# Refining a minibinder against a TipAS domain protein

The starting design was a helical, 63-residue minibinder modelled against a TipAS antibiotic-recognition domain-containing protein from Streptococcus hyointestinalis.

Target sequence: MLSYTKEEVLAFQKEAKEKWGDTEAYQDFAKRTQEELPSAVDDLRLLFASFGRMQDLPADTEEVQAQVKALKDYISEHFYECTDDILKGLGELYVTDQRFTDFIDQSGGRGTANYVNKAIAIYVK

Starting design: KKSREKYKAFFKILFPGITDEELDEMFSDDELEFLVRMMLFGFKKNPKYKGKYEFLKKVLNLN

Predicted structure:
Amino acid sequence: MLSYTKEEVLAFQKEAKEKWGDTEAYQDFAKRTQEELPSAVDDLRLLFASFGRMQDLPADTEEVQAQVKALKDYISEHFYECTDDILKGLGELYVTDQRFTDFIDQSGGRGTANYVNKAIAIYVK
Amino acid sequence: KKSREKYKAFFKILFPGITDEELDEMFSDDELEFLVRMMLFGFKKNPKYKGKYEFLKKVLNLN
């Protein structure tokens, strides 16, 4: 069983702060994500639900491509800089890792993860 | 669950003030896993965060 004591977590936090605590990226990420954590899952579910409602549209449709941009921008604003290469990898992960597929399809309905990957692949071309 | 404790430790390392109680109120098991794995993927791929990725993967024994 892997369980972490309070002392172990504090030691890991100290080491992380010593190694990266003064970097601007670390400080901005930590502040922003902590304040927005309660809504993050709900926001992602809404973004994927919108893809789910669009599944009857061709994935290259302007409205679908705008939704891909919305997903990319959300990740960039709230988690980490989401380049086109990262977005492409995320789309592939959504269909190759069942844990991602299940989350996304629960949010947008059956087939949503596959549709998102198709739309991303067009976007990042 | 073993994986849930790792995922909560991930958040506690990144956000020093966050508690187990807060995380349990915010996220189900699948939600917590999705967020952690999405963040680790992005950290792995972005040079700006690569050191953080290697540290978290090592100390939490994540795959």

The binder's third helix laid Phe34, Met38 and Phe41 along a hydrophobic target surface that included Leu44, Phe79, Leu90 and Phe100, with salt bridges alongside. Its first and fourth helices met the target's N-terminal region. All structures and outcomes here were computed, and none was confirmed by experiment. Each step was compared with the incumbent, the best design up to that point.

## Step 1: K45E

Reversing a charge in helix 3 with K45E made no clear difference to the calculation, so the starting design stayed. Both lysine and glutamate lay against the target's Ile86, suggesting a contact that depended little on charge.

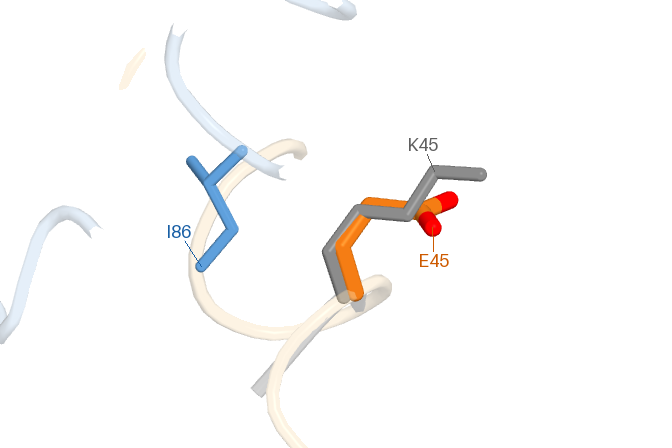
K45E beside the target's Ile86, with the old side chain gray, the new one orange and the target blue. These views use one predicted model apiece and draw its polar contacts as dashes; the text goes by what most predictions agree on, which may be fewer bonds.

## Step 2: I13F

I13F, in helix 1, was disfavored and set aside. Isoleucine had rested on the target's Phe12, whereas phenylalanine met Gln13, Ala16 and Trp20 instead. The larger ring may have been unable to settle where isoleucine sat.

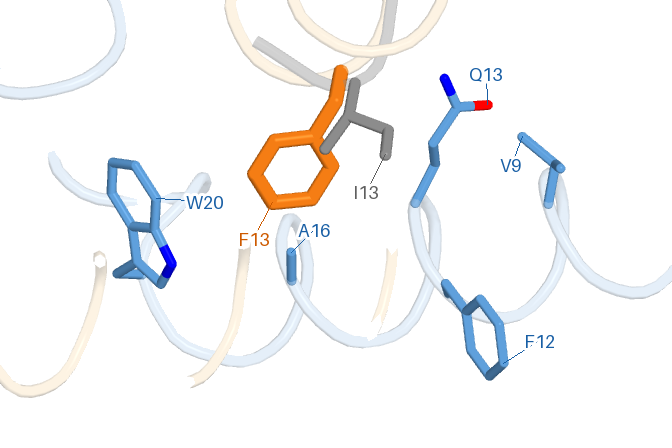
I13F with the target's Phe12, Gln13, Ala16 and Trp20.

## Step 3: L60A

The helix 4 change L60A was expected to hurt and was dropped. Leu60 had leaned on the target's Tyr4 and made a backbone hydrogen bond to it. Alanine only grazed Tyr4, probably being too short to cover the ring.

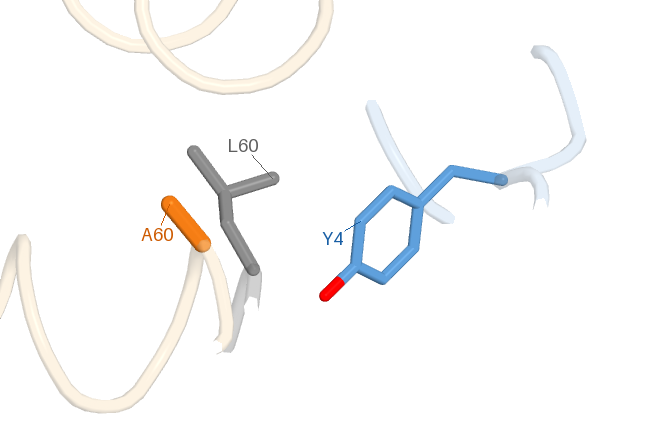
L60A next to the target's Tyr4.

## Step 4: F41V and K45Q

The calculation disfavored pairing F41V with K45Q in helix 3. Phe41 had spanned the target's Gly89, Leu90 and Leu93, but valine reached only Leu90, while Gln45 stayed against the target's Ile86. Lost hydrophobic coverage was a plausible cause, though neither change was tested alone.

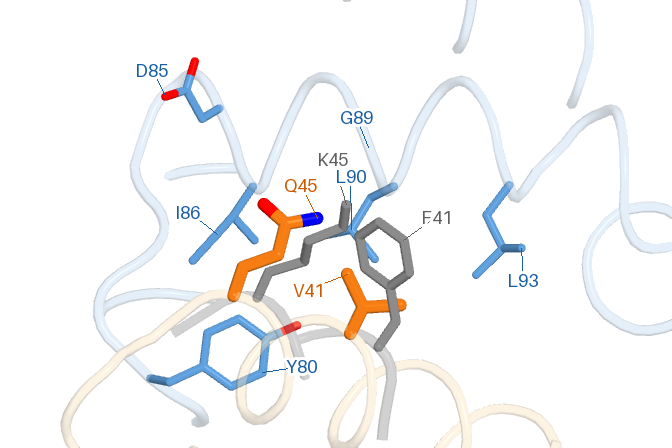
F41V and K45Q with the target's Ile86, Gly89, Leu90 and Leu93.

## Step 5: F34Y

F34Y, also in helix 3, came out neutral and was not kept. Like phenylalanine, tyrosine nestled among the target's Leu44, Phe48, Phe100 and Phe103. It added a hydrogen bond to the target's Tyr94, which perhaps only repaid the cost of burying a hydroxyl.

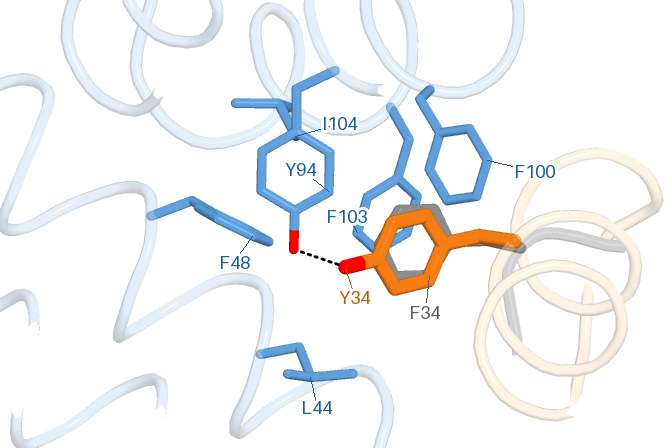
F34Y among the target's Leu44, Phe48, Tyr94, Phe100 and Phe103.

## Step 6: K52I

K52I, in helix 4, was favored by the calculation and gave a new incumbent. Lysine had touched the target's Tyr26, and isoleucine settled against Trp20. An uncharged, hydrophobic side chain probably suited this aromatic patch better.

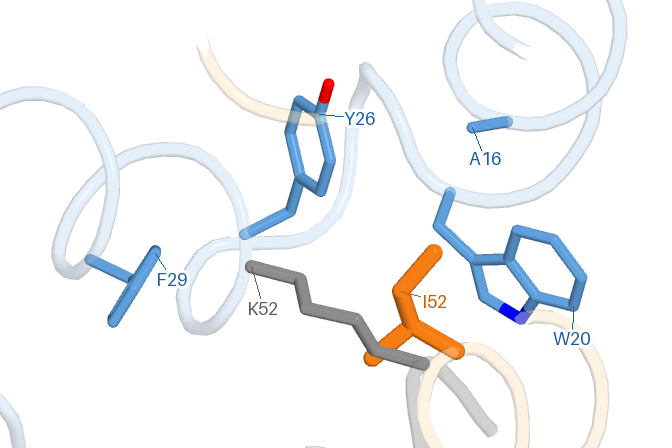
K52I near the target's Trp20 and Tyr26.

## Step 7: M38K

Added to the K52I design, M38K in helix 3 was expected to hurt and was discarded. Lysine kept methionine's contacts with the target's Leu44 and Phe79 and the backbone hydrogen bond to Tyr80, and also reached Phe100. The likely penalty was placing a charge in such oily surroundings.

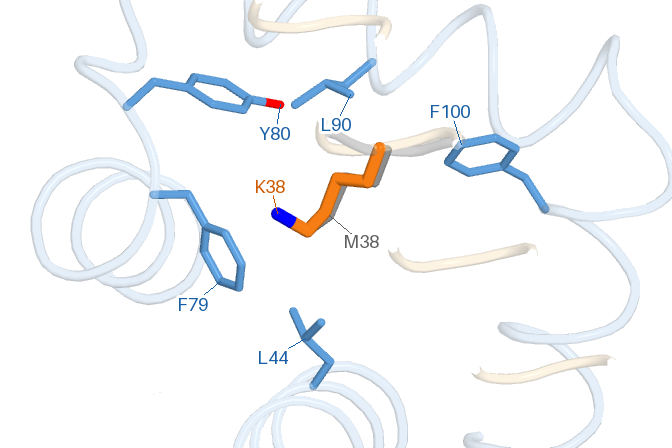
M38K with the target's Leu44, Phe79, Tyr80 and Phe100.

## Step 8: I13W

The calculation disfavored I13W, leaving the incumbent in place. Tryptophan retained helix 1's contact with the target's Phe12 and added Gln13, Ala16 and Tyr26. Its bulk may have disturbed the wider fit, since the binder's Phe15 left the target's Phe29.

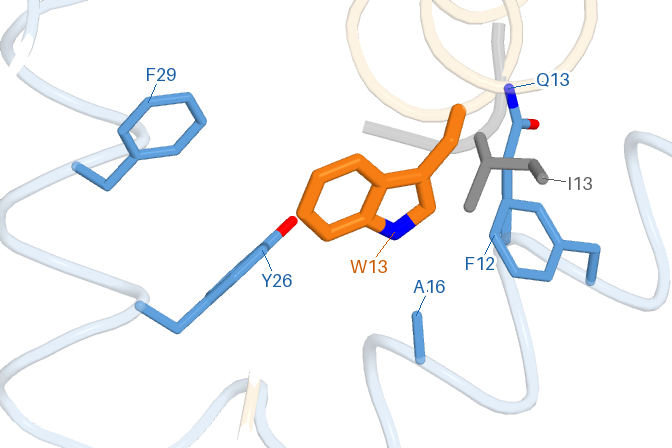
I13W beside the target's Phe12, Gln13, Ala16 and Tyr26.

## Step 9: I13N and F27V

Together, I13N and F27V were strongly disfavored. Asn13 touched the target's Gln13 in place of Phe12. In the loop before helix 3, Val27 kept the target's Val41 but lost Leu37. Thinning hydrophobic contact at both sites probably mattered, but their shares could not be separated.

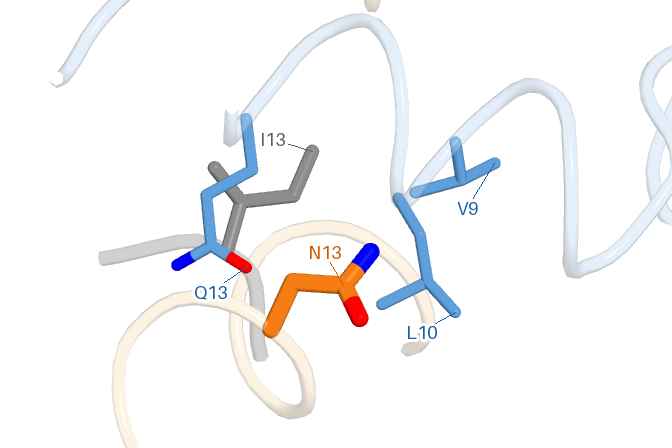
I13N near the target's Val9, Leu10 and Gln13, with the old binder superimposed on the new pose.

## Step 10: Y49N and I52K

Combining Y49N with the reversion I52K in helix 4 was expected to hurt, so neither was adopted. Tyr49 had contacted the target's Ala25, Phe29 and Tyr80 and hydrogen-bonded to the Ala25 backbone, whereas asparagine merely brushed Tyr80. Lys52 still met the target's Trp20, but step 6 suggested that losing isoleucine could itself explain the decline.

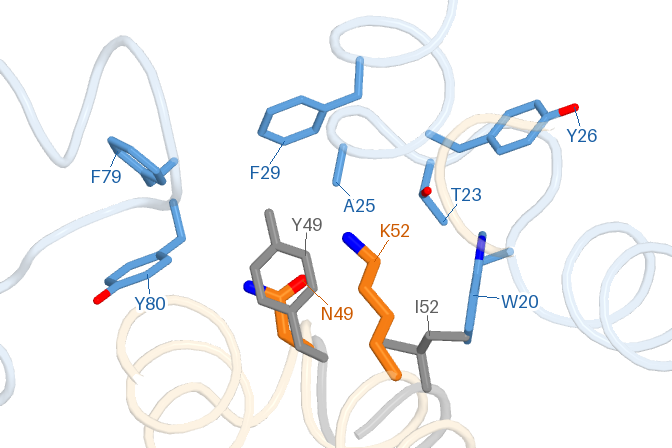
Y49N and I52K with the target's Trp20, Ala25, Phe29 and Tyr80.

## Step 11: F15L

F15L, in the loop after helix 1, was expected to help and joined K52I in the incumbent. Leucine stayed on the target's Phe29 and Ala30 but gave up Thr33 and Gln34. Nearby, the binder's Phe10 reached the target's Phe29, and its Leu14 reached Tyr26, so the smaller residue may have let helix 1 seat better.

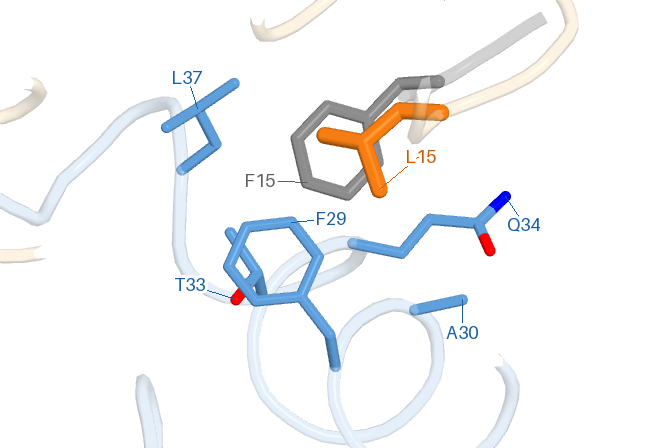
F15L with the target's Phe29, Ala30, Thr33 and Gln34.

## Step 12: M39F and Y49N

The calculation was indifferent to M39F with Y49N, and the incumbent stood. In helix 3, Phe39 kept the target's Phe29 and Phe79 while adding Arg32 and Leu37. Asn49 lost the target's Tyr80 but hydrogen-bonded to the Ala25 backbone. The changes may have cancelled out, or each mattered little.

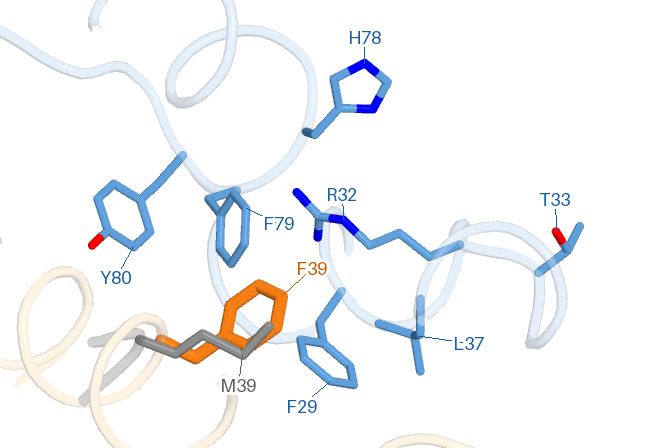
M39F among the target's Phe29, Arg32, Leu37 and Phe79.

## Step 13: I13W

Tried with Leu15 now present, I13W was again disfavored. Tryptophan once more spread beyond the target's Phe12 to Gln13, Ala16 and Tyr26, and binder position 15 again lost the target's Phe29. The repetition supported the idea that extra bulk fitted poorly here.

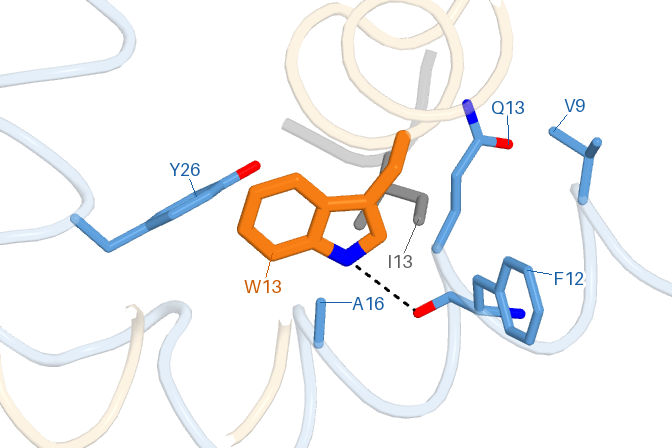
I13W with the target's Val9, Phe12, Gln13, Ala16 and Tyr26.

## Step 14: F11Y and F34L

F11Y with F34L was expected neither to help nor to hurt, and was not retained. In helix 1, Tyr11 kept the target's Leu37 and added Thr33. Leu34 held the target's Phe100 and Phe103 but lost Phe48 and Ile104. New contacts from the binder's Met38 to the target's Ile75 and Leu90 may have compensated.

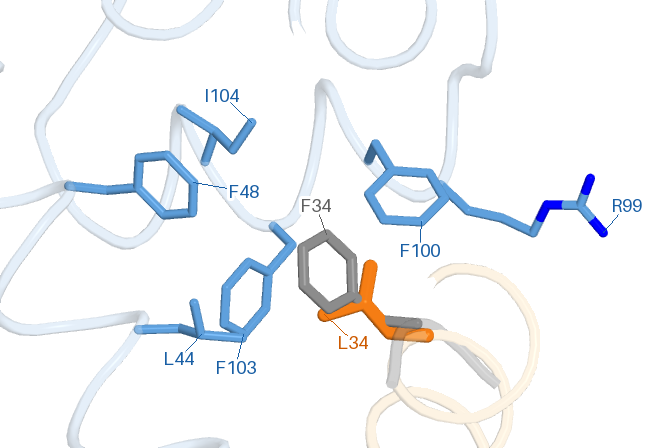
F34L among the target's Phe48, Phe100, Phe103 and Ile104.

## Step 15: K12R and Y49L

The calculation favored K12R with Y49L, and both entered the incumbent. In helix 1, Arg12 preserved lysine's contact with the target's Val9 and its backbone hydrogen bond to Gln13. It also hydrogen-bonded to the backbone of the target's Tyr4, plausibly through arginine's longer reach. Leu49 kept the target's Ala25 but lost Tyr80. Neither change could be credited alone.

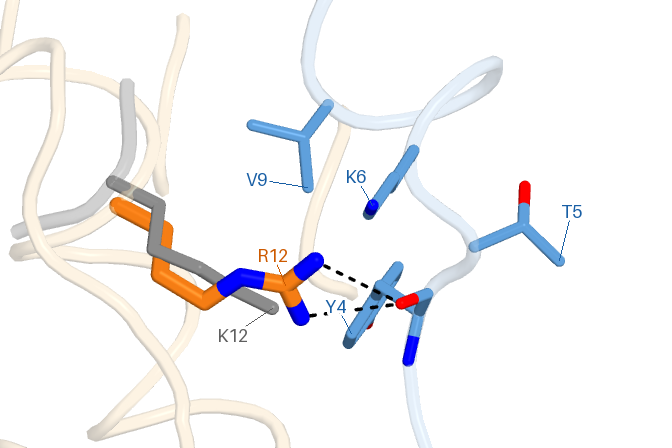
K12R beside the target's Tyr4, Thr5, Lys6 and Val9.

## Step 16: L32I

L32I, in helix 3, left the prediction essentially level and was not carried forward. Neither side chain touched the target consistently, which probably explained the tolerance.

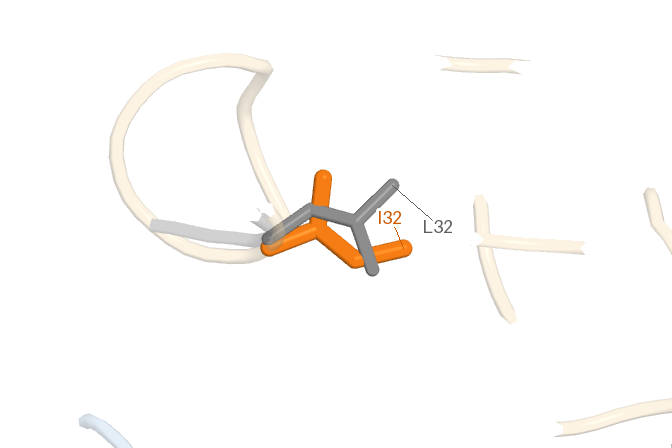
L32I, with no target residue near enough to draw.

## The resulting design

The best design came from step 15 and carried K12R, F15L, Y49L and K52I. The calculation strongly favored it over the start and predicted its interface with confidence.

Final design: KKSREKYKAFFRILLPGITDEELDEMFSDDELEFLVRMMLFGFKKNPKLKGIYEFLKKVLNLN

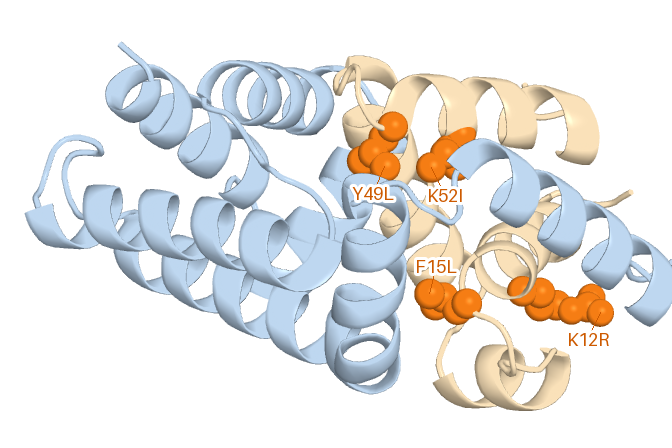
The final complex, with the target pale blue, the binder pale orange and the changed side chains as orange spheres.

## What this target wants from a binder

The predictions favored a largely hydrophobic face with well-fitted side chains. Binder positions 34, 38 and 41 carried helix 3's packing. Position 34 accepted phenylalanine, tyrosine or, in a paired change, leucine. Methionine beat lysine at 38, and the best design kept phenylalanine at 41.

Against the target's N-terminal region, the predictions preferred medium aliphatic binder residues: Ile13 on the target's Phe12, Leu15 by its Ala30, Ile52 on its Trp20 and Leu60 on its Tyr4. The binder's Arg12 and Leu49 were favored as a pair.

The calculations argued against aromatic bulk at binder position 13, lysine at 38 or 52, alanine at 60, and the pairs that shortened Phe27 or Phe41 to valine. Extra contacts or hydrogen bonds alone did not ensure better predicted binding.